Scientist: The site on this archaeal thioredoxin domain-containing protein is mostly loops, with charged side chains scattered among nonpolar and aromatic ones. How does a small helical binder cover the greasy patches while accommodating the charges?

The target is: MAIDIGDAAPDYELKNANASVGDIRMTLEESRGENGLIVVFECNHCPYVIANISRMDAMAEESNSAGIGFVGINSNDPLVYPDDSYENMEKRAQAMPYPYLHDSTQDVAHAYGAKRTPEFFLFDSELTLVYKGRMDDSPRNPTLVQTNELRDAVEAMLNGKKPSVSQTESIGCSVKWKA

The starting minibinder, 74 residues long, is: QEEEEEEDEEEEEEEEEREEKEEEMREFERFFSRIEKIIEKIAKKYKNPALAKFLYTIDDYLRMDIYDAIEARQ

Backbone model:
């Protein structure tokens, strides 16, 4: 069942493909920071994710500096898309500044209601959802970005305010569900 | 006062444009949600990962092209 603004973050315990950042398995509590948590559903091959890598890496570093955890979750079925295998997650994670978690049962994607990659969920210091959707309005073309909804929501949250835009339609590839 | 009224009108126009763009995005999302449900149904029926990959790939490219066309109207 999908979460809405104001709902608690669904719990998880997932294997982490990033050998350099985080523990071998990570829970929701281990993922969070003092001031909140960003969860992004992503994958290894989606052109929207690929075009967004530098912006996602920058967001992760900025968020961690502000006491906000940042984790990526890959929920794609590798039988449908072999490029999303755990082995390929490990290869991609070598350059990632954040944990990269494997939702092999897709239970976490279902609990969050994730439909796209990339799709972002921002939780406050109580792990309550305050924003969900896209990072900005142009994932594939950084020079065409006109709105930065995730960054705006993070800034509002850190100032004790509700974001002016709490939800957007994510722009990306479909999550690849098990057949 | 006149300056303040021009700023209010400009803000109102920007809000209307944002709302229209968001409604267009919601309409396309509803369209794609219908297609994706059909793909999921077919993929489950035949239990064929190669077919599922093919159908999801078409869906992703179609969405990419349509989204690019929307951006290009600017």
């Amino acid at each position: 069942m999908a979460i809405d603004i104001g709902d608690a973050a669904p719990d998880y315990e997932l294997k982490n493909a990033n050998a350099s950042v985080g523990d071998i398995r990570m829970t929701l509590e281990e993922s969070r920071g003092e001031n909140g948590l960003i969860v992004v559903f992503e994958c290894n091959h989606c052109p929207y994710v690929i075009a967004n890598i530098s912006r996602m890496d920058a967001m992760a570093e900025e968020s961690n500096s502000a006491g906000i955890g940042f984790v990526g979750i890959n929920s794609n079925d590798p039988l449908v898309y072999p490029d999303d295998s755990y082995e390929n997650m490990e290869k991609r994670a070598q350059a990632m500044p954040y944990p990269y978690l494997h939702d092999s049962t897709q239970d976490v994607a279902h609990a969050y209601g994730a439909k796209r990659t990339p799709e972002f969920f921002l939780f406050d210091s109580e792990l309550t959802l305050v924003y969900k959707g896209r990072m900005d309005d142009s994932p594939r073309n950084p020079t065409l970005v006109q709105t930065n909804e995730l960054r705006d929501a993070v800034e509002a949250m850190l100032n004790g305010k509700k974001p002016s835009v709490s939800q957007t339609e994510s722009i990306g590839c479909s999550v690849k569900w098990k057949a | 006062q006149e300056e303040e009224e021009e700023e209010d009108e400009e803000e109102e126009e920007e809000e209307e444009e944002r709302e229209e763009k968001e409604e267009e995005m919601r309409e396309f999302e509803r369209f794609f949600s219908r297609i994706e449900k059909i793909i999921e149904k077919i993929a489950k029926k035949y239990k064929n990962p190669a077919l599922a990959k093919f159908l999801y790939t078409i869906d992703d490219y179609l969405r990419m092209d349509i989204y690019d066309a929307i951006e290009a109207r600017q």

Colleague: We can compare variants with the reference, meaning the best design so far. All structures and outcomes here come from prediction, and none from binding measurements.

Scientist: Take the binder's first helix. What about E to D at position 29 with F to V at position 32?

Colleague: The calculation strongly disfavors the pair and finds no reliable placement. In the reference, E29 forms a salt bridge with the target's R116, which F32 only grazes. Aspartate keeps the charge but may lack the reach, though either change could be responsible.

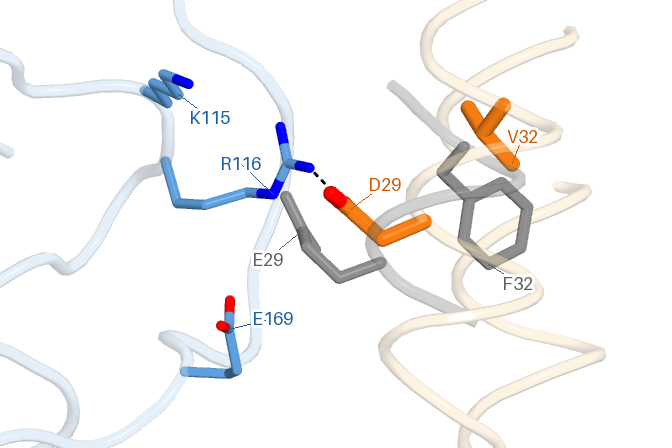
E to D at position 29 and F to V at position 32, with old side chains gray, new ones orange and the target's K115, R116 and E169 blue. Each close-up shows one of several predicted models, with close polar atoms joined by dashes; the text counts only contacts that most of the models share.

Scientist: And E to D at position 40 with M to E at position 64?

Colleague: Also strongly disfavored, with an uncertain binding mode. E40 rests against the target's W177, and M64, on the second helix, against its P47, Y48 and R140. A carboxylate may suit that partly nonpolar patch poorly, but the effects can't be separated.

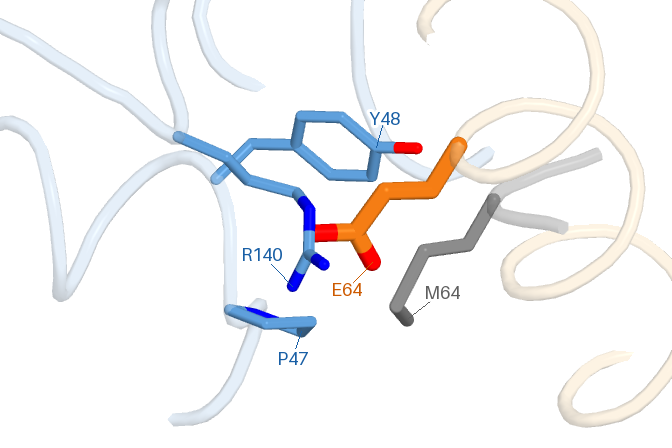
M to E at position 64, overlaid on the earlier pose, near the target's P47, Y48 and R140.

Scientist: Suppose we combine E to L at position 29 and E to R at position 36.

Colleague: That is heavily disfavored, and no dependable complex emerges. Both glutamates pair with the target's R116 in the reference. This variant removes both acids and adds a positive charge, which that arginine plausibly repels.

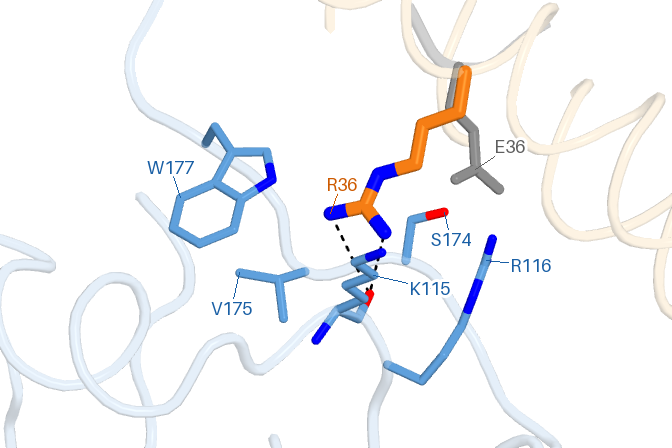
E to R at position 36, near the target's K115, R116 and S174.

Scientist: What about Q to N at position 1 with E to Q at position 29?

Colleague: The calculation disfavors it sharply and can't settle on a pose. Q1 has no lasting target contact, so suspicion falls on position 29, where glutamine keeps the shape but loses the charge.

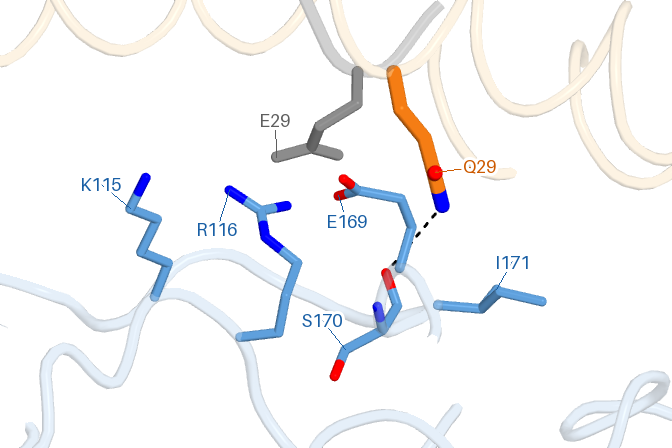
E to Q at position 29, beside the target's K115, R116 and E169.

Scientist: How does E to I at position 36 fare with D to F at position 60?

Colleague: It is strongly disfavored, again without a trustworthy placement. Isoleucine can't replace E36's salt bridge. D60, on the second helix, touches the target's C173, hydrogen-bonds to the S174 backbone and pairs with K176. Phenylalanine can't supply those polar interactions.

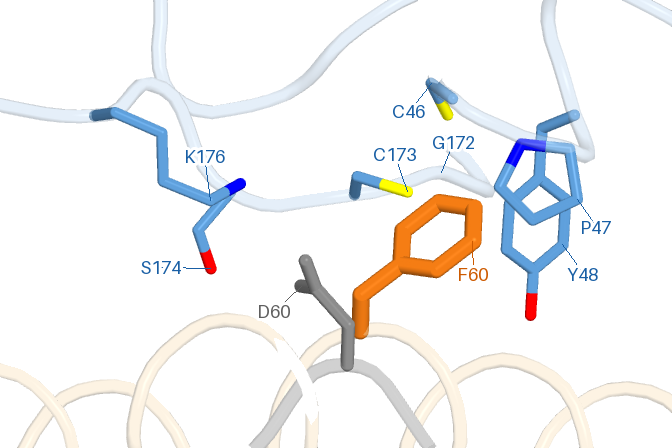
D to F at position 60, overlaid on the earlier pose, near the target's C173, S174 and K176.

Scientist: And D to M at position 60 alone?

Colleague: Disfavored, though less severely. Methionine lies against the target's P47 and C173 but gives up the hydrogen bond and salt bridge. The binder's E36, E40 and Y56 gain contacts while its M25 leaves the target's I171. The gains apparently don't repay the losses.

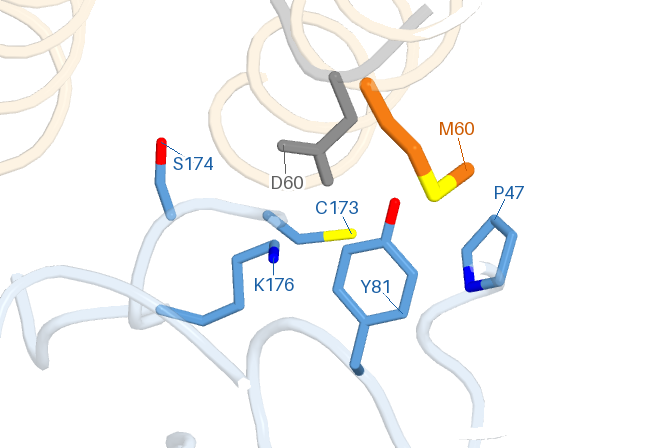
D to M at position 60, among the target's P47, C173, S174 and K176.

Scientist: Try D to V at position 60 with R to L at position 63.

Colleague: The calculation disfavors this by a wide margin, leaving the pose in doubt. R63 hydrogen-bonds to the target's S174 and the G172 backbone. Two nonpolar replacements probably leave that loop short of polar partners.

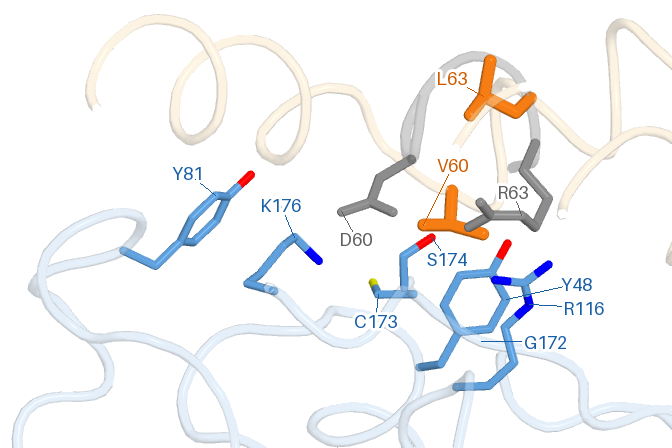
D to V at position 60 and R to L at position 63, overlaid on the earlier pose, near the target's G172, S174 and K176.

Scientist: What happens with E to W at position 29 and Y to H at position 56?

Colleague: The variant is disfavored. Tryptophan lies against the target's E169 and I171 without the R116 salt bridge, while histidine keeps tyrosine's contact with K176. Elsewhere, the binder's D65 gains a salt bridge to the target's R140, but its E22 loses one to R134. Neither change can be singled out.

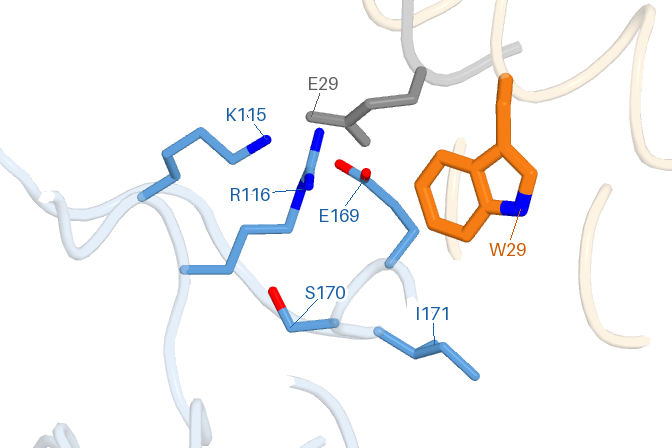
E to W at position 29, near the target's R116, E169 and I171.

Scientist: And M to R at position 25?

Colleague: This is strongly favored by the calculation and becomes the reference. Arginine's long stem keeps methionine's first-helix contact with the target's I171, although its charge sits near the target's R134. The binder's R18 now reaches the target's Q146, while its Y67 leaves I171. These contacts don't explain so large a gain.

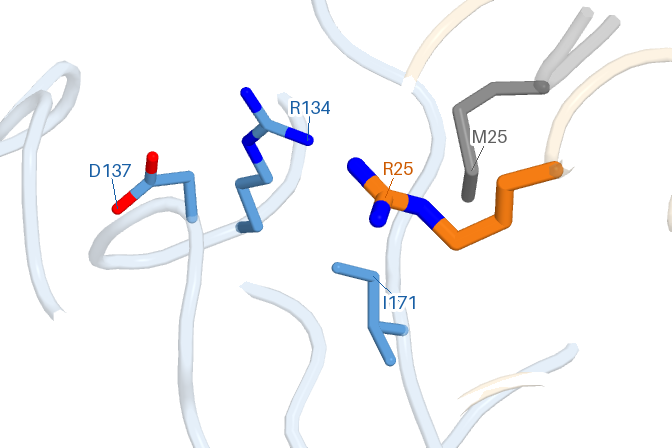
M to R at position 25, beside the target's R134, D137 and I171.

Scientist: From there, what about R to L at position 18 with E to Q at position 29?

Colleague: Heavily disfavored. Leucine still touches the target's Q146, while glutamine exchanges the R116 salt bridge for a hydrogen bond to the S170 backbone. The lost charge is a likely cost, though leucine may contribute.

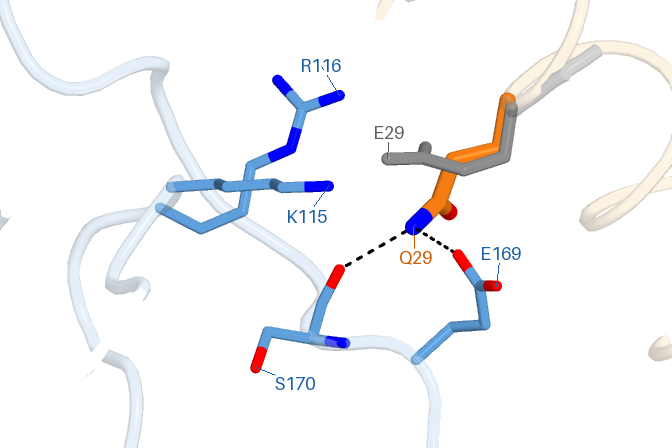
E to Q at position 29, near the target's R116, E169 and S170.

Scientist: And E to M at position 29 by itself?

Colleague: The calculation disfavors it. Methionine touches the target's E169 and removes a like-charge pairing with it, but also loses the R116 salt bridge. That suggests the bridge outweighs the repulsion.

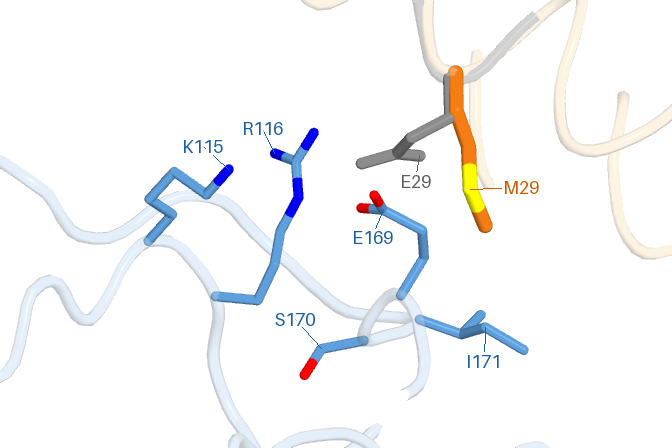
E to M at position 29, near the target's R116 and E169.

Scientist: What does E to D at position 6 do?

Colleague: The calculation is essentially indifferent, so the reference stays. Neither acid makes steady contact with the target from this early part of the first helix.

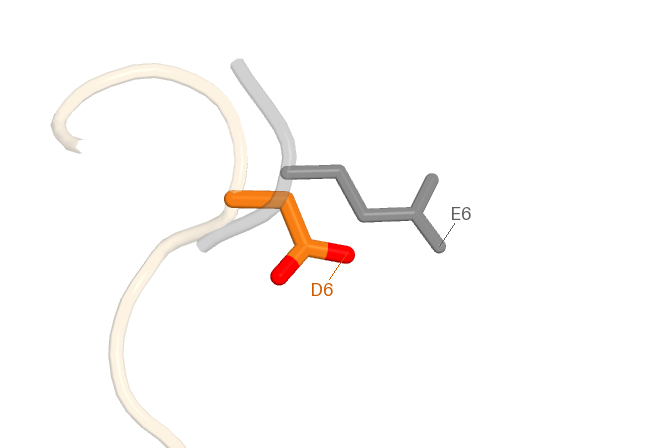
E to D at position 6, with the old binder overlaid on the new pose and no target residue nearby.

Scientist: And D to E at position 59?

Colleague: That is strongly disfavored. On the reference's second helix, D59 only brushes the target's S174. Glutamate hydrogen-bonds to it, and so does the binder's R63. The contacts don't account for the result, so added hydrogen bonds are no guarantee of improvement.

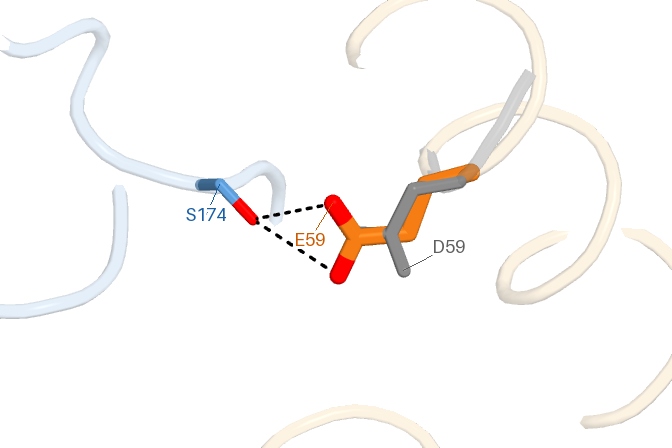
D to E at position 59, beside the target's S174.

Scientist: How about A to I at position 43 with K to R at position 53?

Colleague: The calculation favors the pair, and both enter the reference. Isoleucine, late in the first helix, sits against the target's A179, which alanine scarcely reaches. Arginine, on the second helix, keeps lysine's contacts with the target's V80 and Y81 and adds a hydrogen bond to the V80 backbone. The binder's Y56 also gains one to the target's W177 backbone. Either change, or both, could be helping.

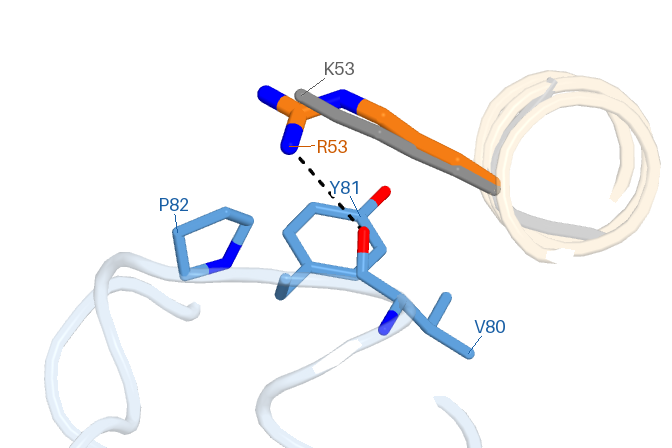
K to R at position 53, against the target's V80, Y81 and P82.

Scientist: Then R to N at position 53?

Colleague: It is sharply disfavored. Asparagine keeps the hydrogen bond to the target's V80 but loses Y81. The binder's Y56 also loses its new hydrogen bond, and its R63 no longer leans on the target's R116. Length seems to matter, since lysine and arginine both reach Y81.

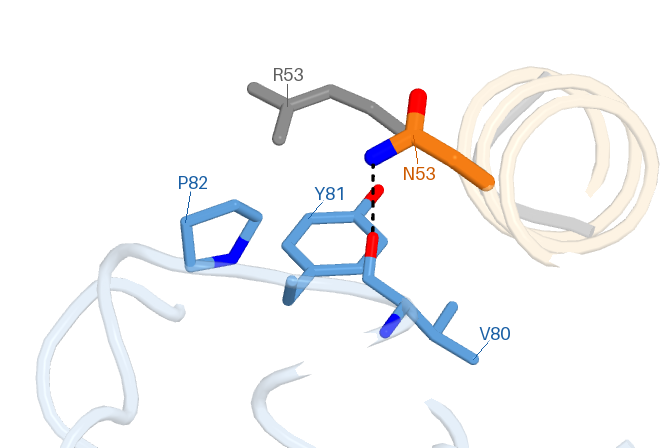
N replacing R at position 53, near the target's V80 and Y81.

Scientist: And A to R at position 72?

Colleague: It is neither favored nor disfavored to any real degree, and isn't kept. Arginine adds a hydrogen bond to the target's N141 where alanine has no steady contact, perhaps too exposed at the helix end to matter.

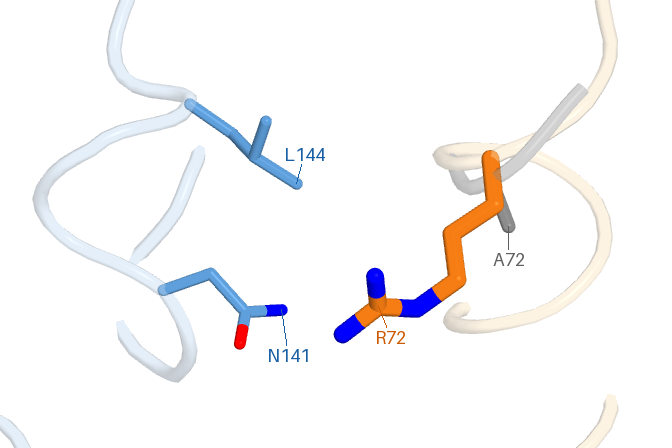
A to R at position 72, near the target's N141 and L144.

Scientist: Which design comes out best overall?

Colleague: The one carrying M to R at position 25, A to I at position 43 and K to R at position 53. It is strongly favored over the start, with a confidently predicted interface.

Its sequence is: QEEEEEEDEEEEEEEEEREEKEEERREFERFFSRIEKIIEKIIKKYKNPALARFLYTIDDYLRMDIYDAIEARQ

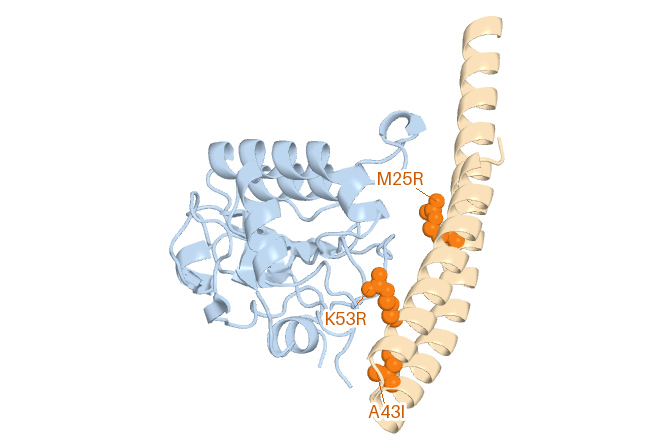
The final complex, with the target pale blue, the binder pale orange and the side chains that differ from the start as orange spheres.

Scientist: So what does this target want from a binder?

Colleague: The predictions favor acids facing its basic residues: the binder's E29 toward K115 and R116, and D60 toward K176 and the S174 backbone. They favor arginine at binder position 25 against the target's I171, and a long side chain at 53 spanning its V80 and Y81, with arginine there supported jointly with isoleucine at 43.

The binder's E36, E40, R63 and M64 look worth keeping, though each changes only in pairs. Its E22 and D68 supply further salt bridges, untested by substitution. The predictions argue against trading the acids at 29 and 60 for neutral side chains, lengthening D59, or shortening position 53 to asparagine.